Student: The target is the Enterococcus [ribosomal protein bS18]-alanine N-acetyltransferase: MIKDKNNFTTDILSEILFQIADVSYPNGSPWSKVQWETDLELPHSFYFIDEQADKVVGFLACHLVVDEIEIMQVAVHPAQQKQGIAQQLLEQLASFAREKAAASIFLEVRESNQAAKKAYQKSGFEAIGVRKKYYHAPVEDAIIMLKKVR

The starting design is a 75-residue minibinder: MTLEELRKKLPAEIRFFFSGFLLEKGILTVDENVKAHFKKVSEEKAKEYAKEFYEFLKEEGFEINENLAEIFRKA

The predicted pose of the binder on its target:
């Protein structure tokens, strides 16, 4: 079942999101627990949280500003991968984008991350730009990818 | 030109970051109903913000092509 951030207290949810991200990304959670708390409190942040049997198994975090959506984070617990959860979260986001009359969805990804780029391309994203030296440890360019909604 | 009009002229890969910049400045706000609001500022102040954002793009490693540079020259 997909739930939003209002189904949780910020304190509990920030810990859950941190733990899932920490085990799902190669270098651990990109945000600290405090950064998760800060983002959860933004009026323009939206979360799609897949909870199964009272356990969060994956999530997508995004920002909607005017008519544009940026994906901030997508994570699926390693034990639940290969079940299409990330694709389902992206489909839920696309449905939400249409409901909100958003024009497009954006993201940034490491230039070297071929698996993520391929997965986003399969979901209709295209590379549209580069942000040089955006990532650190190691220093690396970010590829800006866009999916048109309208 | 207003900052809202400038935003609409920007290419997609830049427009989103301009929105974030305007949020940081308090020019753009989002209410509880997720409606976006642009604060009215003087033409002179709008030019100052546009210039500041253009410098941000250069400092943050965005590629600036001639079309993008021309948009900011007119702003």
């Amino acid at each position: 079942m997909i739930k939003d951030k209002n189904n949780f207290t910020t304190d509990i949810l920030s810990e859950i999101l941190f733990q899932i991200a920490d085990v799902s990304y190669p270098n651990g959670s990109p945000w600290s627990k405090v950064q998760w708390e800060t983002d959860l409190e933004l009026p323009h942040s939206f979360y799609f949280i897949d909870e199964q049997a009272d356990k969060v198994v994956g999530f997508l975090a995004c920002h909607l500003v005017v008519d544009e959506i940026e994906i901030m984070q997508v994570a699926v617990h390693p034990a639940q991968q290969k079940q299409g959860i990330a694709q389902q979260l992206l489909e839920q986001l696309a449905s939400f984008a249409r409901e909100k009359a958003a024009a497009s969805i954006f993201l940034e990804v490491r230039e070297s991350n071929q698996a993520a780029k391929k997965a986003y391309q399969k979901s209709g994203f295209e590379a549209i730009g580069v942000r040089k030296k955006y990532y650190h440890a190691p220093v690396e360019d970010a590829i800006i990818m866009l999916k048109k909604v309208r | 030109m207003t900052l809202e009009e400038l935003r609409k002229k920007l290419p997609a890969e830049i427009r989103f970051f301009f929105s974030g910049f305007l949020l940081e400045k308090g020019i753009l706000t989002v209410d509880e109903n997720v409606k976006a609001h642009f604060k009215k500022v003087s033409e002179e102040k709008a030019k100052e913000y546009a210039k500041e954002f253009y410098e941000f793009l250069k400092e943050e490693g965005f590629e600036i092509n001639e079309n993008l540079a021309e948009i900011f020259r007119k702003a």

What is the site like?

Tutor: The target offers hydrophobic side chains at Phe46, Leu64, Val65 and Val66, and at Phe106, Ile128, Ile144 and Leu146. Its charges include acidic Asp67 and Glu68 and basic Arg131 and Lys148. However believable they seem, the structures and binding changes here are computed, not measured. Each mutant is compared with the parent, the best design so far.

Student: Binder Asp31 grazes target Pro43, and binder Glu60 forms a salt bridge with target Arg131. What does D31P/E60M do?

Tutor: It brings a predicted loss, with no reliable placement of the binder. Proline may disturb the first strand, and methionine cannot keep the salt bridge; either could matter.

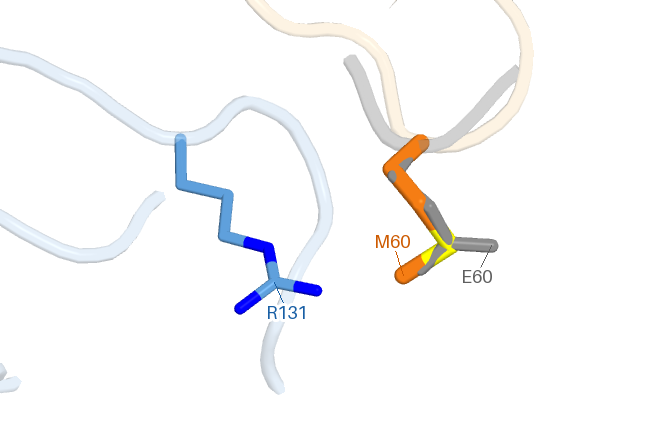
E60M, laid onto the parent's pose beside target Arg131, with the old side chain gray, the new orange and target residues blue. Dashes in these pictures mark polar contacts in a single prediction; the text goes by what most predictions agree on, which may be fewer bonds.

Student: And V30S? Val30, in the binder's first strand, rests against target His44.

Tutor: A loss is predicted. The binding position becomes uncertain, perhaps because small, polar serine supplies too little packing surface.

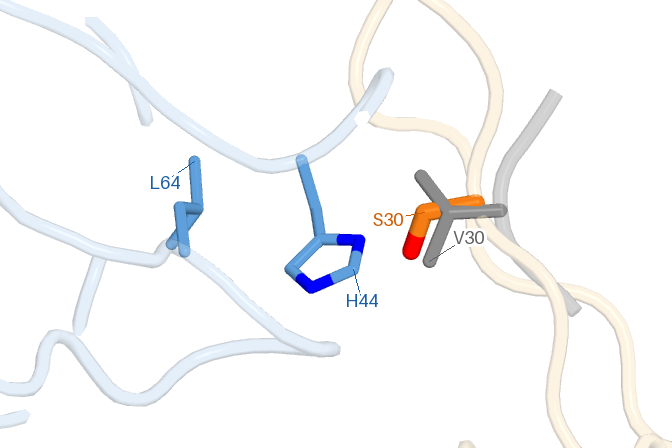
V30S with target His44 and Leu64.

Student: Binder Arg7, in the first helix, pairs with target Asp67 and Glu68. It and binder Phe38 also touch target Val66. What about R7Y/F38N?

Tutor: The predicted loss is large, and no dependable pose emerges. Removing a positive charge and a hydrophobic ring together leaves their shares unclear.

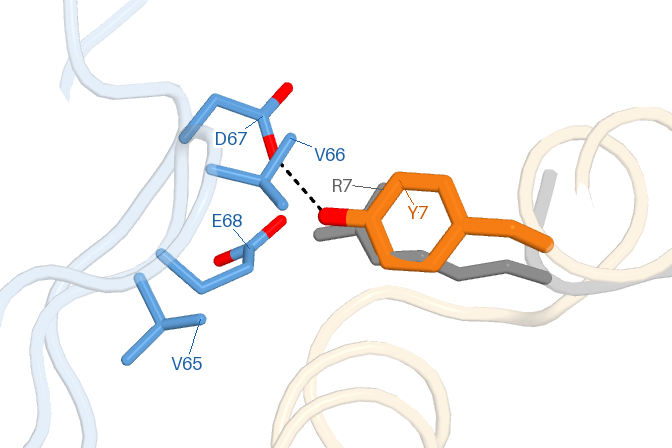
R7Y with target Val65, Val66, Asp67 and Glu68.

Student: In the binder's second helix, Phe16 meets target Glu68 and Glu70, and Leu23 meets target Val65. What comes of F16S/L23V?

Tutor: A predicted loss, with the placement in doubt. Both side chains shrink, so either may fall short of the target.

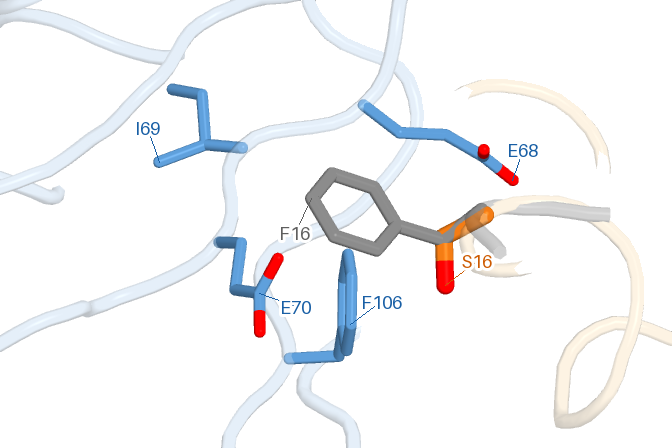
F16S with target Glu68, Ile69, Glu70 and Phe106.

Student: R15Y/F62L changes binder Arg15, salt-bridged to target Glu68, and the binder's loop residue Phe62, which lies against target Arg131. How does it fare?

Tutor: It suffers a large predicted loss, without a trustworthy pose. The missing charge, the missing loop aromatic or both could be responsible.

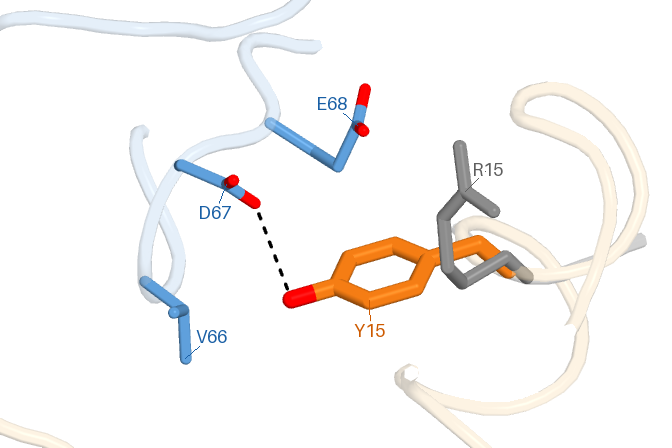
R15Y with target Val66, Asp67 and Glu68.

Student: What about F16I? Besides its side-chain contacts, binder Phe16 has a backbone hydrogen bond to target Glu68.

Tutor: This is a predicted gain, and the mutant becomes the parent. Ile16 lacks that hydrogen bond here but still touches target Glu68 and Glu70, and adds Phe106. A compact, branched side chain may fit better against that ring.

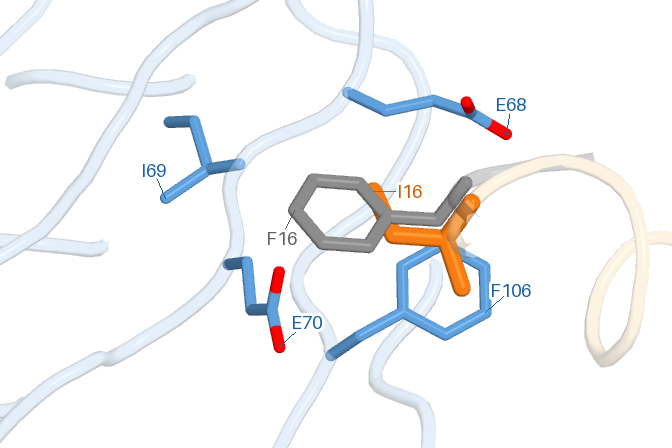
F16I with target Glu68, Ile69, Glu70 and Phe106.

Student: I16K/F62I replaces that isoleucine and the binder's loop phenylalanine beside target Arg131. What happens?

Tutor: A large loss is predicted. Lys16 forms salt bridges with target Glu70 and Glu108, and Ile62 still touches Arg131, but binder Gly61 loses its backbone hydrogen bond with target Lys132. Burying lysine may cost more than its salt bridges repay, or the loop edit may be responsible.

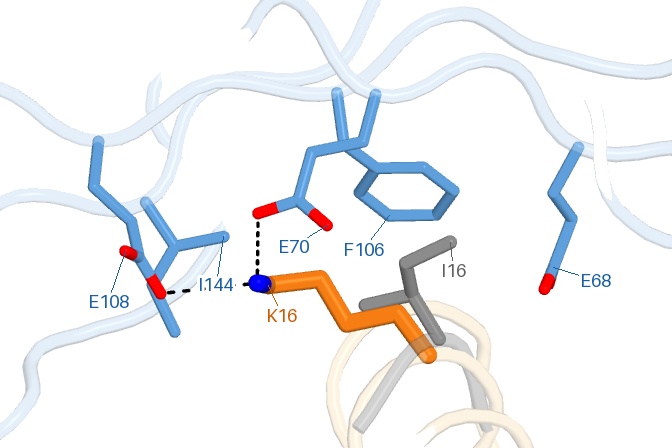
I16K with target Glu68, Glu70, Phe106, Glu108 and Ile144.

Student: And F38M? Phe38, in the binder's second strand, leans on target Val66.

Tutor: The mutant shows a predicted loss. Met38 finds no lasting contact, and binder Leu28 leaves target Val65. The rigid ring probably supports this patch better than a flexible chain.

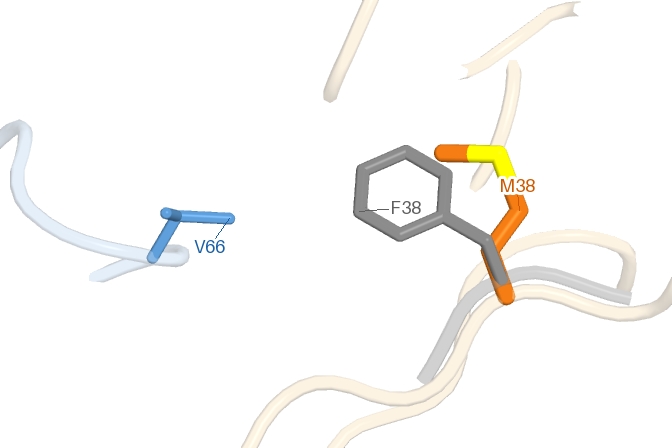
F38M with target Val66.

Student: Phe56, in the binder's third helix, only brushes target Arg131. What does F56I do?

Tutor: It gives a predicted gain and is carried forward. Ile56 has no persistent target contact, and binder Phe17 loses contact with target Glu108 and Ile144. The contacts don't explain this result.

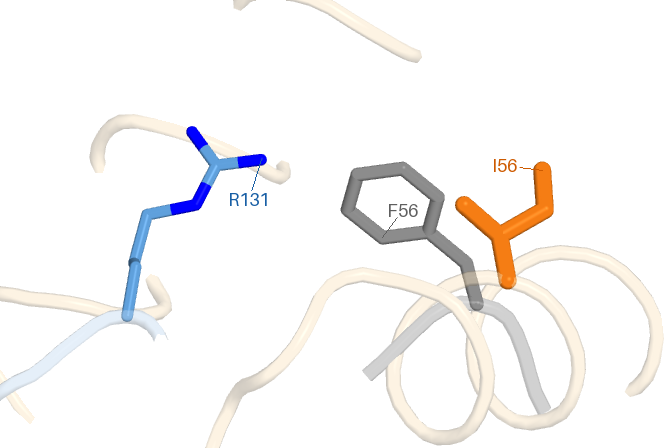
F56I with target Arg131.

Student: Binder Glu60, in the same helix, holds target Arg131 by a salt bridge and a backbone hydrogen bond. How does E60F fare?

Tutor: The result is a large predicted loss. Phe60 merely grazes target Lys132, and binder Gly61 loses its hydrogen bond to that residue. The ring apparently offers little in return for these polar links.

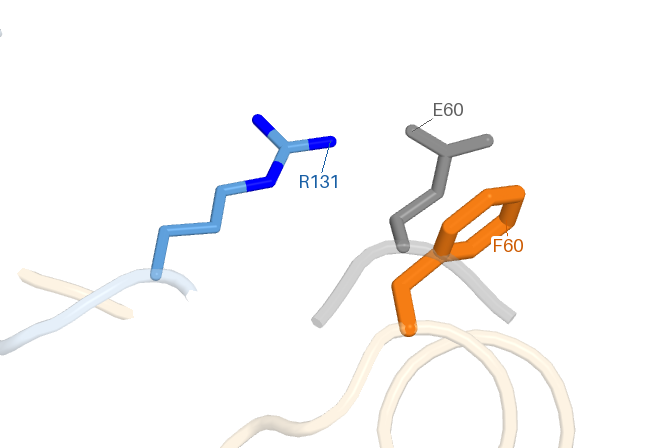
E60F with target Arg131.

Student: E13L/E60D alters that glutamate again, plus binder Glu13, which touches target Ile144. What follows?

Tutor: A loss is predicted. Leu13 reaches target Ile128, Gly129 and Ile144, but Asp60 holds nothing steadily, and binder Gly61's hydrogen bond goes. Aspartate may be too short to reach target Arg131, though the leucine could also contribute.

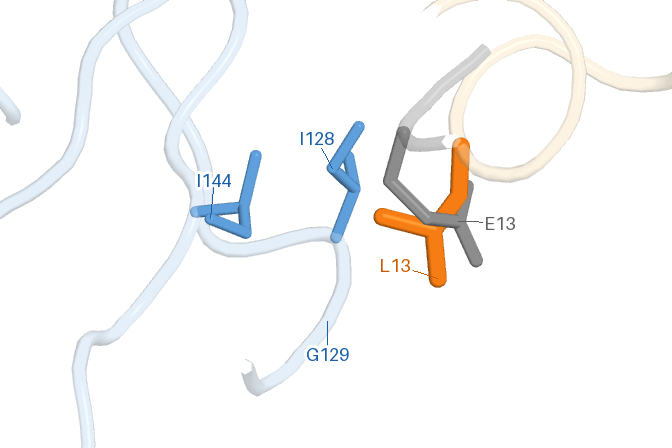
E13L with target Ile128, Gly129 and Ile144.

Student: And A12L/E60L? Ala12, in the binder's second helix, touches target Phe106, while Glu60 pairs with target Arg131.

Tutor: A predicted gain makes this the parent. The binder shifts: Leu12 lies against target Lys148, and Leu60 skims target Val130. Binder Glu13 gains a salt bridge with target Lys148, and binder Arg7 and Arg15 with target Asp67, Arg15 leaving Glu68. These pairings may outweigh the lost links to target Arg131 and Lys132, but neither edit can be credited alone.

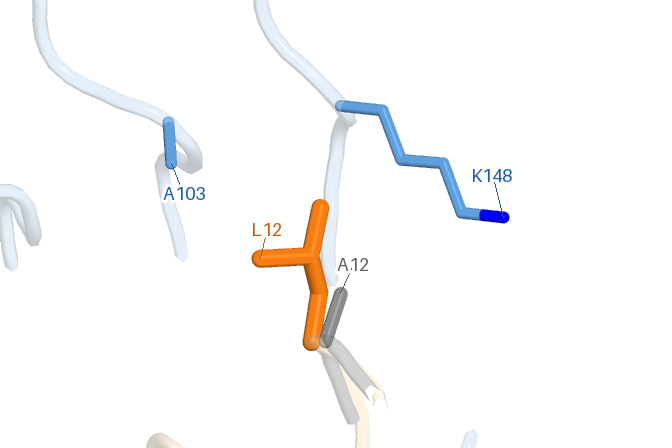
A12L with target Ala103 and Lys148, the old binder laid onto the new pose.

Student: Binder Ile56 has no regular partner on the target. What about I56E?

Tutor: Predicted binding is essentially unchanged, so the parent stays. Glu56 finds no partner either, which may be why the charge is tolerated.

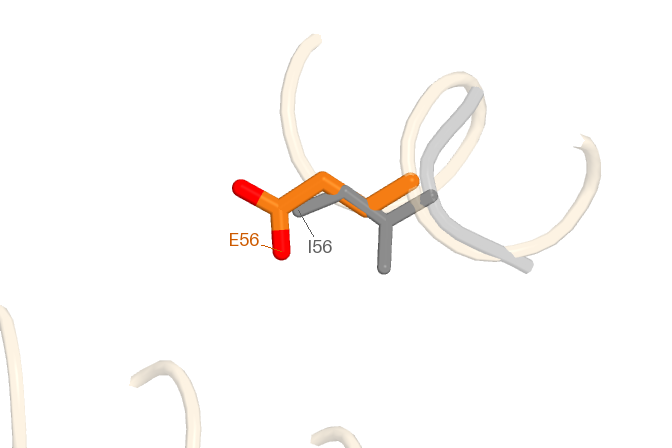
I56E, with no target residue near enough to draw.

Student: Binder Leu12 touches target Lys148, and binder Ile16 now sits among target Glu68, Phe106, Ile128 and Leu146. What does L12Y/I16Y do?

Tutor: It produces a large predicted loss. Tyr12 adds target Ala103, and Tyr16 hydrogen-bonds to target Glu70 and Glu108 but leaves Ile128 and Leu146. Binder Glu13 also loses its salt bridge. One or both rings may be too bulky for the parent's fit.

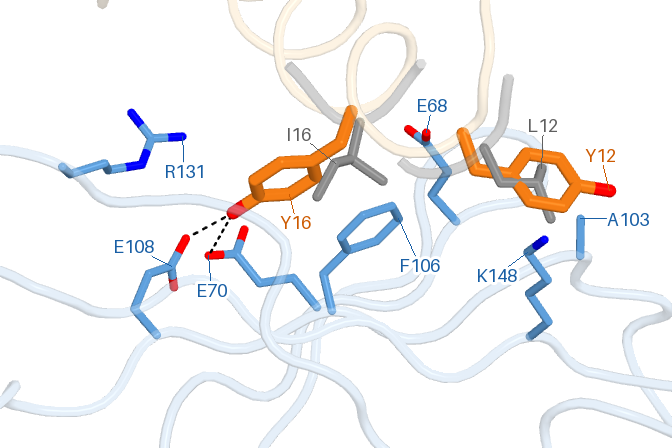
I16Y and L12Y with target Glu68, Glu70, Ala103, Phe106, Glu108, Arg131 and Lys148.

Student: How about E13D/F62D? Binder Glu13 rests on target Ile128 and pairs with Lys148, while binder Phe62 now just brushes Ile128.

Tutor: Here the predicted loss is large. Asp13 keeps Ile128 but loses the salt bridge, Asp62 grazes target Val130, and binder Arg15 parts from target Asp67. The shorter acid, the new loop charge or both may be responsible.

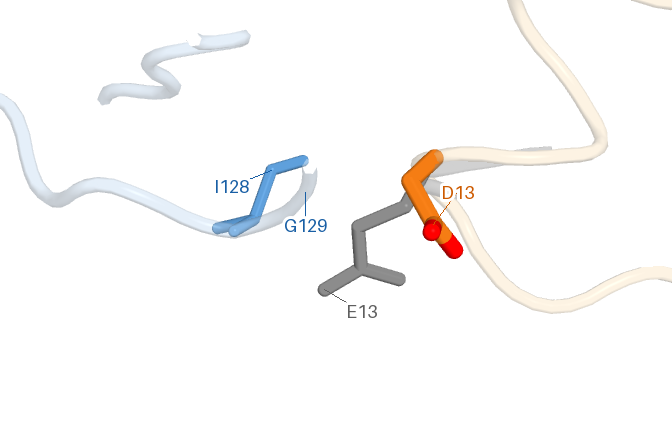
E13D with target Ile128 and Gly129, the old binder laid onto the new pose.

Student: Binder Leu60 lightly touches target Val130. What comes of L60K?

Tutor: A large predicted loss. Lys60 brushes target Arg131 and Lys132, and the binder shifts, its Leu12 and Glu13 leaving target Lys148 and its Arg15 switching from Asp67 to Glu68. Repulsion between positive charges plausibly drives the move.

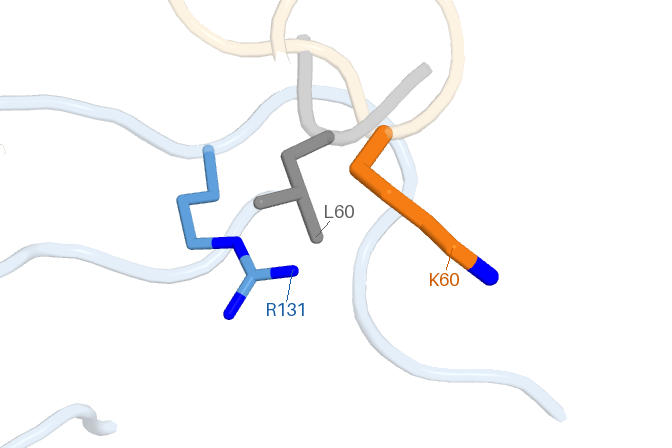
L60K with target Arg131, the old binder laid onto the new pose.

Student: Which design is best overall?

Tutor: The one carrying A12L/F16I/F56I/E60L, with a large predicted gain over the start and a confidently modelled interface: MTLEELRKKLPLEIRIFFSGFLLEKGILTVDENVKAHFKKVSEEKAKEYAKEFYEILKELGFEINENLAEIFRKA

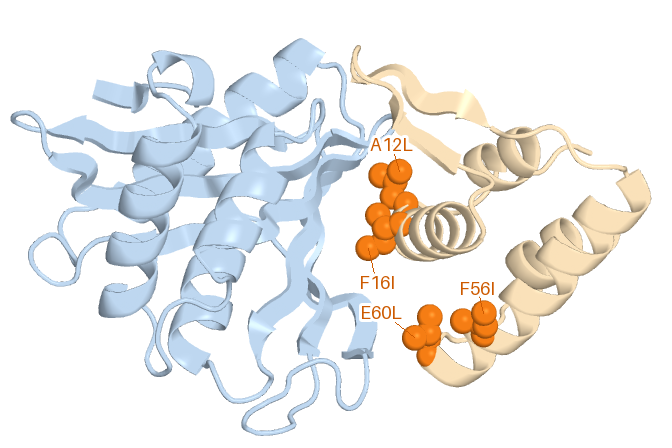
The final complex, with the target pale blue, the binder pale orange and side chains that differ from the start as orange spheres.

Student: What does this target want from a binder?

Tutor: The predictions favor hydrophobic cover for target His44, Phe46, Leu64, Val65 and Val66, supplied by binder Leu23, Leu28, Val30, Val34, Ala36 and Phe38. From the binder's second helix, they favor compact Ile16 against target Phe106, Ile128 and Leu146, with Phe17 on target Arg131 and Ile144. Binder Arg7 and Arg15 complement the target's acidic Asp67 and Glu68, while binder Leu12 and Glu13 engage target Lys148.

Binder position 56 accepts isoleucine or glutamate, and leucine at 60 is favored in combination with Leu12. Single edits argue against serine at 30, methionine at 38, and phenylalanine or lysine at 60. Paired edits suggest, less directly, keeping both arginines, Glu13 and Phe62, and avoiding serine, lysine or tyrosine at 16, even where new polar contacts appear.